# Designing a minibinder against a Clan AA aspartic protease

The target is a Clan AA aspartic protease from unclassified Deltaproteobacteria, possibly just one domain of it.

Target sequence: MVEMDGYVDRSTLTPFVRLKLISAMDEEIELSAIIDTGYNGEVILSENKIQEMGLEFLGTIDTELADGKIVELDLFRGRIKWFGRIQEVAVGASRSEDTLLGTLLLADCELDINFKDGWAKIEQLVSKT

Starting minibinder: SKYERRRLMIMFILLFNDLLNAFRRGELTIEEVLDIVYEEMSEHFDNLGTNEAWQDFKEALREAVENGESAEEIKRLFHDALKEIIANQ

Structure prediction before any mutation:
Amino acid sequence: MVEMDGYVDRSTLTPFVRLKLISAMDEEIELSAIIDTGYNGEVILSENKIQEMGLEFLGTIDTELADGKIVELDLFRGRIKWFGRIQEVAVGASRSEDTLLGTLLLADCELDINFKDGWAKIEQLVSKT
Amino acid sequence: SKYERRRLMIMFILLFNDLLNAFRRGELTIEEVLDIVYEEMSEHFDNLGTNEAWQDFKEALREAVENGESAEEIKRLFHDALKEIIANQ
């Protein structure tokens, strides 16, 4: 699997992809995640969702927002299904109900977004060897 | 780079949490936790053994465990030390 299809919510011009996560109770949950090239981590979840999923607190990390502000971000242990594999990710906690997918997950991908036609596509670029 | 520093922060935070959980289950002593963290971090940082933040962290962790401090306080100790170590290269 080298490609994931997403969409653009035309009313908000926000690109999304369906992200599969696994709770601490091994339950699979699928959420619409904003494709956020301004978030330089892996995943953001709301505090409520983190609590519902029973995710383990890992600690805090300083992070710089796109506007230059430095904030302390609570991190939790998460698991996602990403291009056919289950992998651990650091989940940042937010007061917003939005789910964000950040550039650490996109680092080896090509991202195509068509805002006019309302589609998005993430292609995993395969390394040779 | 800023990307690589963030990646290392996350990697070692996950490692420390796994080791701290093993310590809490009685599978490792606190000295074994320190030894494993030292070995793994030494693959990425030069002169860790004489790094002041690392030495201070070791002492603080031993005291925190002896004083029965919470897992969350212990994780904060590591995060603060790790931030200083990464900043000093």
């Amino acid at each position: 699997m080298v490609e994931m299809d997403g969409y653009v919510d035309r009313s908000t011009l926000t690109p999304f992809v369906r992200l599969k996560l696994i709770s601490a109770m091994d339950e699979e949950i699928e959420l619409s995640a904003i494709i956020d090239t301004g978030y330089n981590g892996e995943v953001i979840l709301s505090e409520n969702k983190i609590q519902e999923m029973g995710l383990e607190f890992l600690g805090t990390i300083d992070t710089e927002l796109a506007d230059g502000k430095i904030v302390e971000l609570d991190l939790f242990r998460g698991r996602i299904k990403w291009f056919g594999r289950i992998q651990e990710v650091a989940v940042g906690a937010s007061r917003s109900e939005d789910t964000l997918l950040g550039t650490l997950l996109l680092a080896d991908c090509e991202l195509d977004i068509n805002f006019k036609d309302g589609w998005a596509k993430i292609e995993q670029l395969v390394s040779k060897t | 780079s800023k990307y690589e520093r963030r990646r290392l922060m996350i990697m070692f935070i996950l490692l420390f949490n796994d080791l701290l959980n093993a310590f809490r289950r009685g599978e490792l002593t606190i000295e074994e936790v320190l030894d494993i963290v030292y070995e793994e971090m030494s693959e990425h940082f030069d002169n860790l053994g004489t790094n002041e933040a690392w030495q201070d962290f070791k002492e603080a962790l031993r005291e925190a465990v002896e004083n029965g401090e919470s897992a969350e306080e212990i994780k904060r100790l590591f995060h603060d030390a790790l931030k200083e170590i990464i900043a000093n290269q």

Every structure and binding effect described here is computed, and none has been measured.

## Arginine 6 to leucine

What happens when arginine 6, in the binder's first helix, becomes leucine? The variant ranks about the same as the starting design, which stays the baseline. Arg6 hydrogen-bonds to the target's Thr63 and the backbone of Asn40, and lies against Asn40, Ile61 and Leu104. Leucine keeps only the packing against Asn40, so the arginine's other contacts apparently add little.

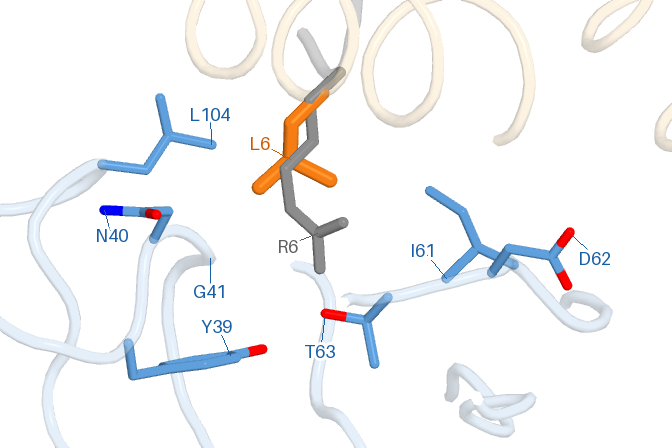
Arginine 6 to leucine near Asn40, Ile61, Thr63 and Leu104, with the old side chain gray, the new one orange and target residues blue. Here and below, any dashes link polar atoms that lie close in one sampled model; the text goes by what most predictions agree on, which may be fewer bonds.

## Leucine 14 to phenylalanine

What about leucine 14 to phenylalanine, two turns along the same helix? Predicted affinity increases greatly, and this variant becomes the baseline. Leu14 touches only the target's Leu58, whereas the ring also reaches Arg77, Glu88, Val89 and Ala90 on the target's strands. The broad aromatic side chain probably covers surface that leucine cannot reach. Elsewhere, the binder's Lys75 settles against the target's Phe57.

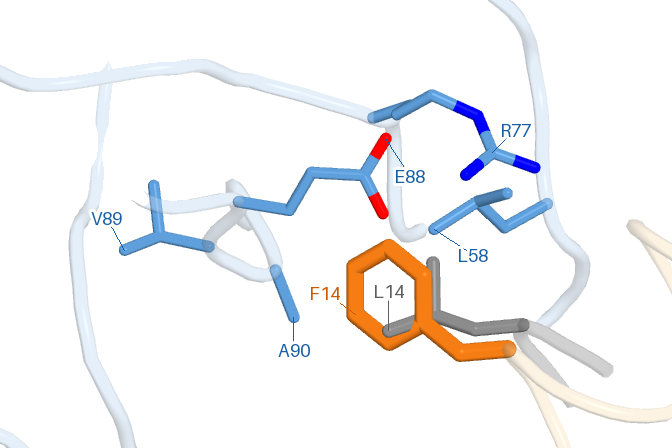
Leucine 14 to phenylalanine, with the target's Leu58, Arg77, Glu88, Val89 and Ala90.

## Lysine 75 to phenylalanine

How does lysine 75 to phenylalanine fare in the binder's fourth helix? Computed binding goes down sharply, and the edit is dropped. Lys75 forms a salt bridge with the target's Glu56, hydrogen-bonds to the Phe57 backbone and rests on Phe57 and Leu58. The ring only grazes those last two, and the binder's Asn17 loses its bond to the Leu58 backbone. In this setting, polar contacts seem to be given up with little packing in return.

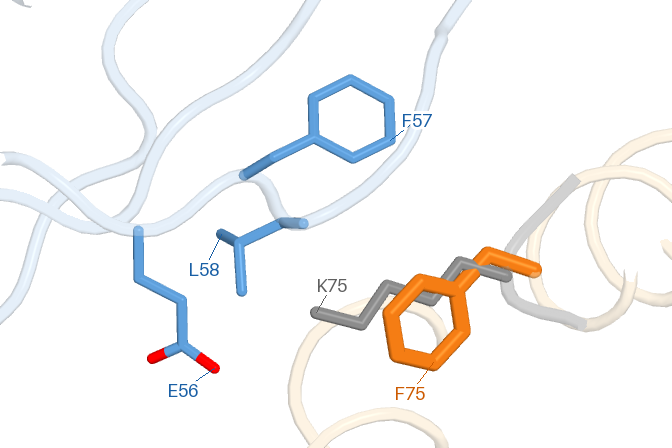
Lysine 75 to phenylalanine, with the target's Glu56, Phe57 and Leu58.

## Lysine 2 to glutamine and asparagine 17 to glutamate

What follows from lysine 2 to glutamine together with asparagine 17 to glutamate, both in the first helix? By the model, this variant is far less likely to bind, so the baseline stands. Lys2 pairs with the target's Glu64, while Asn17 lies on Leu58 and bonds to its backbone. The variant cannot be placed on the target with confidence, so its contacts are unknown. Both edits make the binder more negative, which may suit this acidic target poorly, but their effects cannot be separated.

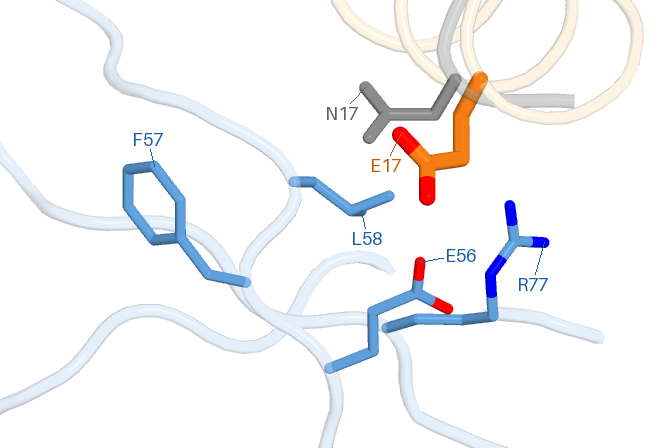
Asparagine 17 to glutamate, with the target's Glu56, Phe57, Leu58 and Arg77.

## Lysine 75 to phenylalanine and histidine 79 to tyrosine

Suppose lysine 75 to phenylalanine comes with histidine 79 to tyrosine, one turn away: what then? The predicted effect is positive, and both edits enter the baseline. Phe75 gives up the lysine's polar contacts but now lies along the target's strand, over Leu58, Gly59, Thr60 and Ile61. Where His79 bonds to and rests on Thr60, Tyr79 packs against Ile61 and hydrogen-bonds to the Asp62 backbone.

In the first helix, Ile10 gains contact with the target's Glu42, while Lys2 loses the target's Glu64 and Arg6 loses Ile61 and Asp62. Since Phe75 alone ranks far worse, the tyrosine evidently matters, perhaps by letting the neighboring ring seat itself. Tyr79 is not tested without Phe75, so the gain belongs to the pair.

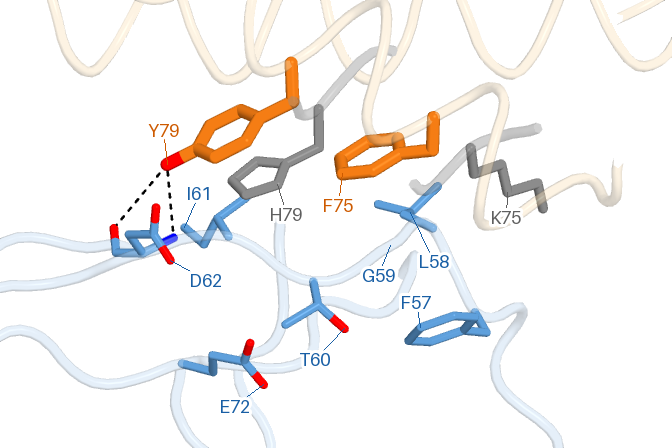
Lysine 75 to phenylalanine and histidine 79 to tyrosine, with the target's Phe57, Leu58, Gly59, Thr60, Ile61 and Asp62.

## Leucine 61 to isoleucine

What does leucine 61 to isoleucine do in the binder's third helix? Computed binding is essentially unchanged, and the baseline keeps its leucine. Neither side chain has a lasting contact with the target, so exchanging these similar hydrophobic residues gives the interface little to respond to.

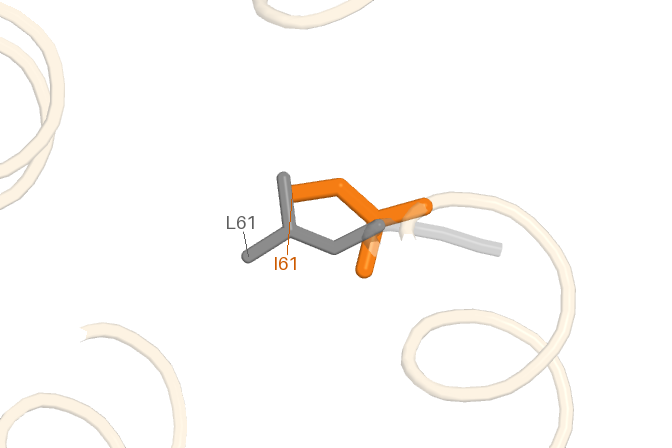
Leucine 61 to isoleucine in the binder, with no target residue near enough to draw.

## Asparagine 17 to leucine

Which way does asparagine 17 to leucine move the design? It ranks worse, and asparagine stays. In the current baseline, Asn17 rests on the target's Leu58 and hydrogen-bonds to Arg77. Leucine preserves the packing but has no polar group to make the bond. The binder's Ile13 also slips off Leu58, and its Asp18 comes close to the target's like-charged Glu88. The amide may therefore help hold this stretch of helix in position.

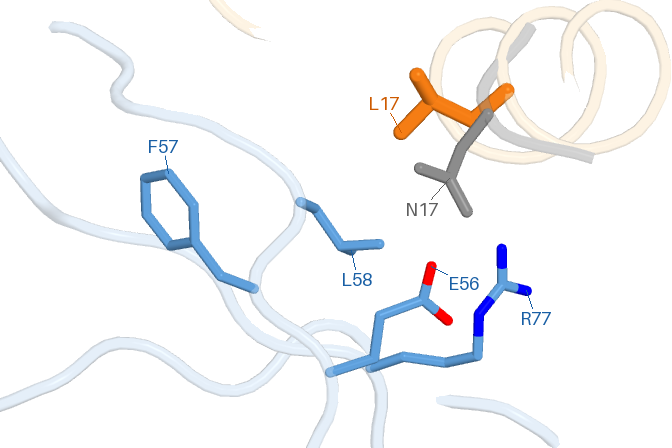
Asparagine 17 to leucine, with the target's Glu56, Phe57, Leu58 and Arg77.

## Tyrosine 79 to leucine

And if tyrosine 79 becomes leucine? Predicted affinity decreases steeply, so the tyrosine is retained. Leucine merely brushes the target's Thr60, with neither the packing on Ile61 nor the bond to the Asp62 backbone. The binder's Phe75 loses Thr60 and Ile61 as well, which supports the inference that it depends on the tyrosine beside it.

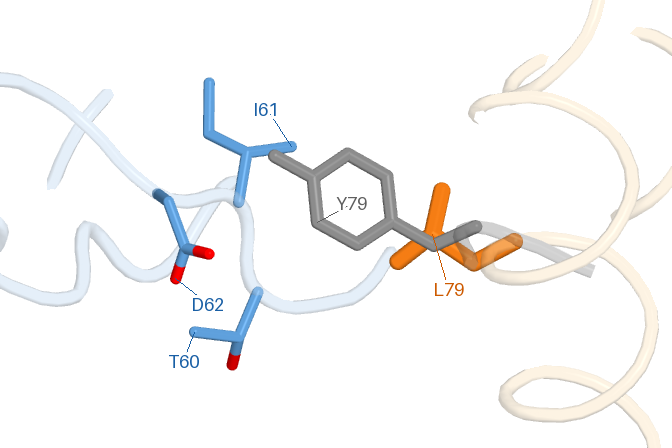
Tyrosine 79 to leucine, with the target's Thr60, Ile61 and Asp62.

## Isoleucine 85 to valine

How does the design respond to isoleucine 85 to valine, near the end of the fourth helix? The predicted effect is about neutral, and the edit is not kept. Neither residue engages the target consistently, and removing a methyl group here appears to be tolerated.

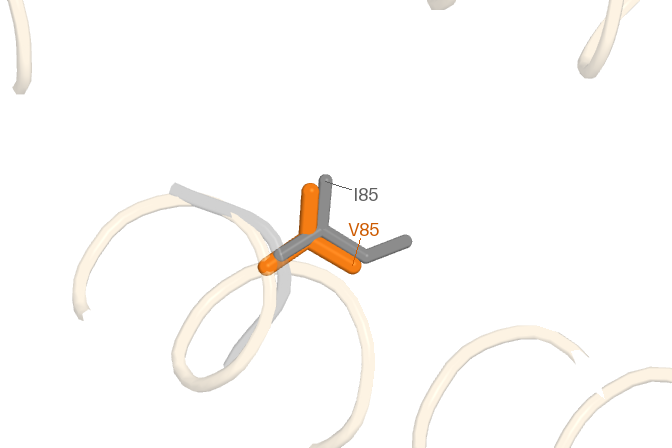
Isoleucine 85 to valine, with no target residue within drawing range.

## Phenylalanine 14 to tyrosine and asparagine 17 to alanine

What comes of combining phenylalanine 14 to tyrosine with asparagine 17 to alanine? The variant ranks far worse and is set aside. Tyr14 keeps the ring's contacts with the target's Leu58, Arg77, Val89 and Ala90, adds Glu88, and hydrogen-bonds to the backbones of Val89 and Ala90. Ala17, however, hardly reaches Leu58 or Arg77 and cannot bond to the arginine, and the binder's Ile10 loses the target's Glu42.

The missing amide could contribute, as with leucine at 17, and so could the cost of taking the tyrosine's hydroxyl out of water. Neither edit is isolated, but new hydrogen bonds clearly do not guarantee a better prediction.

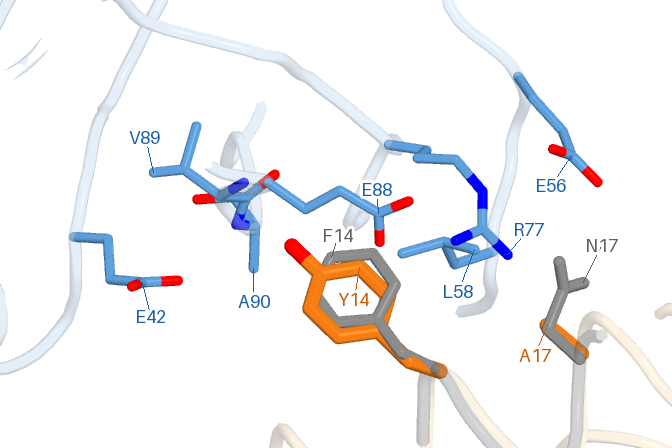
Phenylalanine 14 to tyrosine and asparagine 17 to alanine, with the target's Leu58, Arg77, Glu88, Val89 and Ala90.

## Arginine 6 to leucine and glutamine 55 to glutamate

Where does arginine 6 to leucine lead when joined by glutamine 55 to glutamate in the third helix? Predicted affinity holds about level, and the baseline is unchanged. Arg6 now only packs against the target's Leu104, which leucine does too. Position 55 makes no regular contact with the target in either form. As before, position 6 seems not to need its charge.

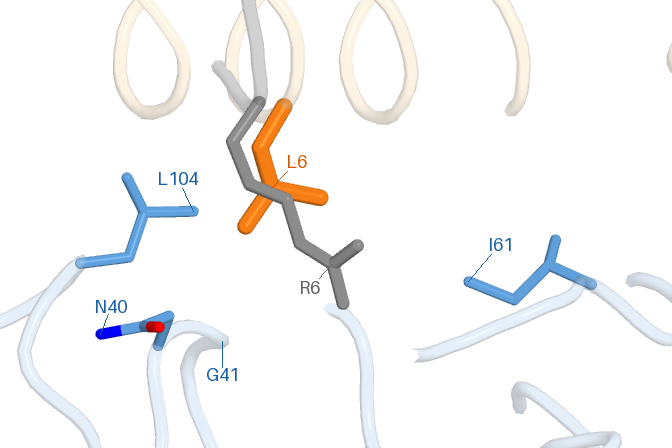
Arginine 6 to leucine, with the target's Asn40, Gly41, Ile61 and Leu104.

## Phenylalanine 14 to lysine

What is the effect of phenylalanine 14 to lysine? Computed binding goes down a long way, and Phe14 remains. Lysine forms a salt bridge with the target's Glu42, bonds to the Glu88 backbone and touches Val89, but abandons Leu58, Arg77 and Ala90. The binder's Tyr3, Ile10 and Ile13 lose their contacts with Ala107, Glu42 and Leu58, respectively, and its Asp18 approaches the target's Glu88. A thin, charged chain apparently cannot replace the ring's broad packing, even with an acidic partner available.

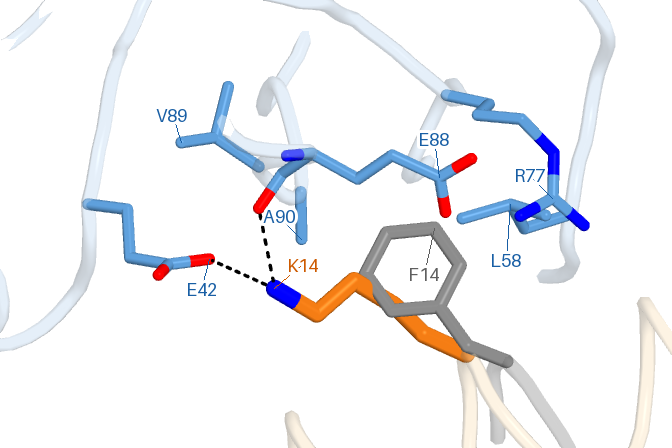
Phenylalanine 14 to lysine, with the target's Glu42, Leu58, Arg77, Glu88, Val89 and Ala90.

## Isoleucine 10 to methionine and phenylalanine 14 to asparagine

How do isoleucine 10 to methionine and phenylalanine 14 to asparagine behave together? The model finds the variant much less likely to bind, and neither edit is kept. The binder shifts on the target. Met10 leaves Glu42 and Ala90 for the target's Asn40, Gly41, Ile61 and Leu75, while Asn14 offers only a hydrogen bond to Glu42.

The binder's Lys2 and Arg6 pick up the target's Glu64, and Ile13 finds Ile61, but Tyr3 and Arg6 come away from the target helix bearing Leu104 and Ala107. Losing the ring at 14 plausibly lets the binder slide, though the methionine may share responsibility.

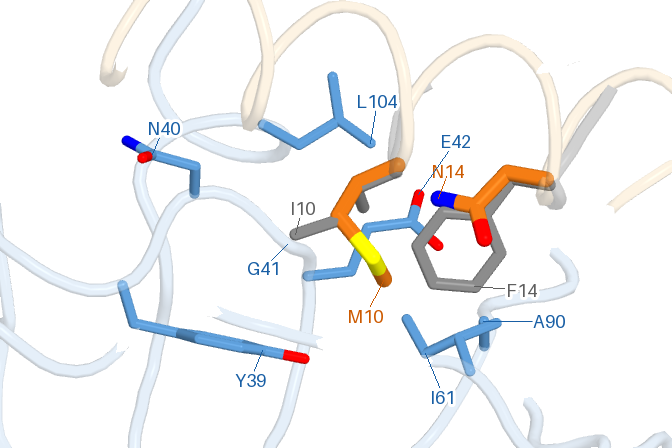
Isoleucine 10 to methionine and phenylalanine 14 to asparagine, with the old binder laid onto the new pose beside the target's Asn40, Gly41, Glu42, Ile61 and Ala90.

## Phenylalanine 75 to histidine

What changes with phenylalanine 75 to histidine? The predicted effect is negative, so phenylalanine stays. His75 still covers the target's Leu58 and Gly59 and adds a bond to the Leu58 backbone, but no longer reaches Thr60 or Ile61. The binder's Phe14 picks up the target's Glu88. With Tyr79 alongside, coverage of the strand by a larger, less polar ring seems to be worth more than these additions.

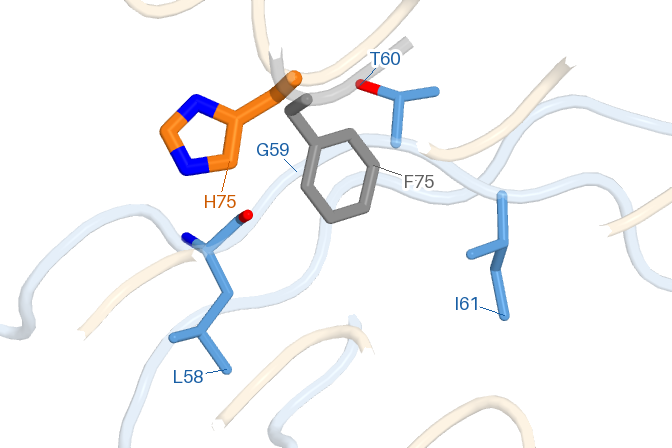
Phenylalanine 75 to histidine, with the target's Leu58, Gly59, Thr60 and Ile61.

## Arginine 76 to isoleucine

What of arginine 76 to isoleucine, next door in the fourth helix? The ranking barely moves, and the baseline keeps arginine. Arg76 bonds to the target's Thr60 backbone and forms a salt bridge with Asp62, whereas isoleucine makes no persistent contact. Phe14 again gains the target's Glu88. The contacts do not explain the tie, though polar pairs open to water often contribute little.

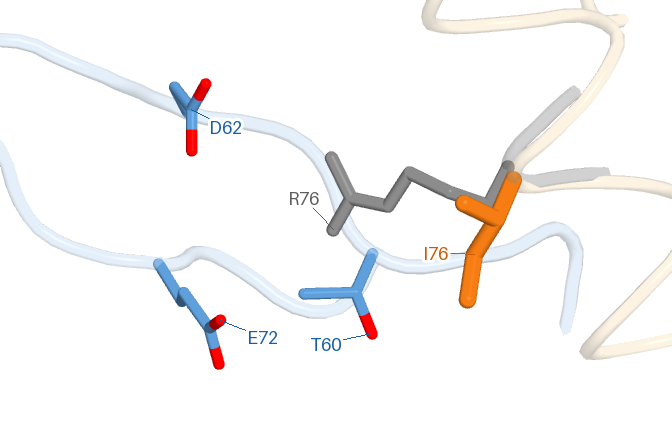
Arginine 76 to isoleucine, with the target's Thr60, Asp62 and Glu72.

## Isoleucine 10 to threonine

How does isoleucine 10 to threonine compare? Predicted affinity decreases, and the edit is left behind. Ile10 packs against the target's Glu42 and Ala90. The smaller threonine stays on Glu42 and hydrogen-bonds to it, but loses Ala90.

Elsewhere, the binder's Arg7 pairs with the target's Asp108, and its Phe14 and Glu72 gain Glu88 and Gly59. However, its Tyr3, Ile13 and Phe75 part from Leu104, Leu58 and Thr60. Hydrophobic bulk at 10 probably helps keep both helices seated.

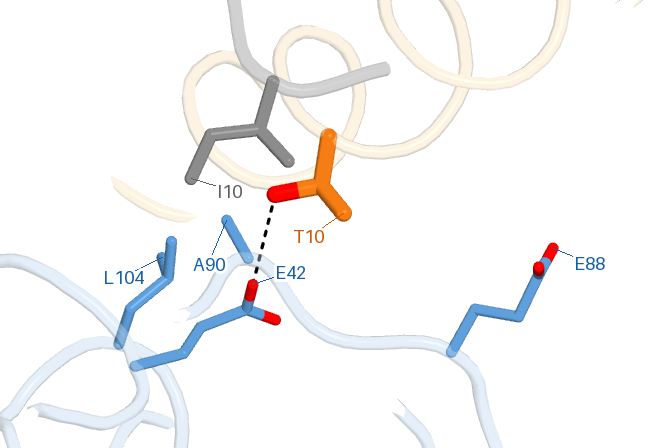
Isoleucine 10 to threonine, with the target's Glu42, Glu88, Ala90 and Leu104.

## Isoleucine 13 to glutamate and tyrosine 79 to serine

What results from isoleucine 13 to glutamate along with tyrosine 79 to serine? Computed binding goes down heavily, and the baseline holds. Ile13 lies on the target's Leu58, and Tyr79 engages Ile61 and the Asp62 backbone. The model finds no reliable placement for the variant. A charge facing Leu58 and the loss of the ring at 79 are both plausible causes, but only position 79 has been shown to be sensitive on its own.

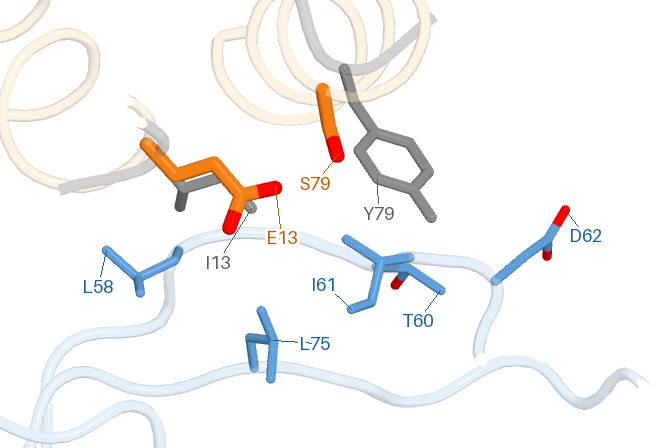
Isoleucine 13 to glutamate and tyrosine 79 to serine, with the target's Leu58, Thr60, Ile61 and Asp62.

## What this target wants from a binder

The best design carries leucine 14 to phenylalanine, lysine 75 to phenylalanine and histidine 79 to tyrosine. It ranks far better than the start, and its interface is predicted with confidence.

Final sequence: SKYERRRLMIMFIFLFNDLLNAFRRGELTIEEVLDIVYEEMSEHFDNLGTNEAWQDFKEALREAVENGESAEEIFRLFYDALKEIIANQ

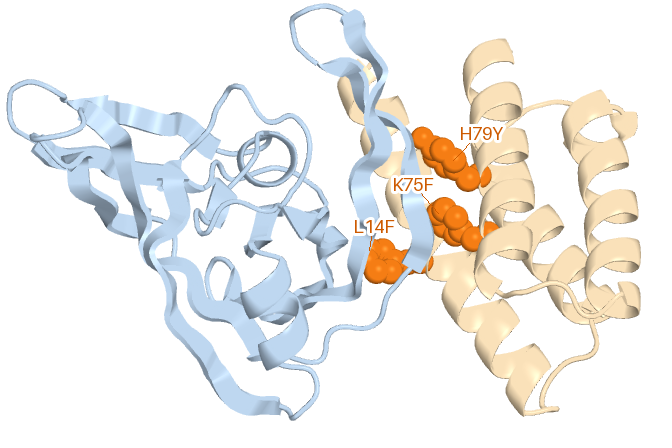
The whole final complex, with the target pale blue, the binder pale orange and the side chains that differ from the start as orange spheres.

In the binder's first helix, the predictions favor phenylalanine at 14, spanning the target's Leu58, Arg77, Val89 and Ala90. They also favor isoleucine at 10, against Glu42 and Ala90, and asparagine at 17, bonding to Arg77. Ile13 on the target's Leu58 and Tyr3 on its Leu104 and Ala107 extend this surface, though neither is tested alone.

In the fourth helix, the predictions favor Phe75 and Tyr79 together, covering the target's strand from Leu58 to Asp62. The binder's Asp18, Asn21 and Lys83 add untested polar contacts with the target's Arg77, Glu56 and Asp62. Binder positions 6 and 76 tolerate the loss of arginine, and the edits at 55, 61 and 85, away from the interface, bring no evident gain.

The predictions argue against smaller or more polar replacements for Ile10, Phe14 and Phe75, against removing the amide at 17, and against Phe75 without its tyrosine partner. Above all, they favor keeping close hydrophobic and aromatic packing on the target's strands over trading it for new hydrogen bonds or salt bridges.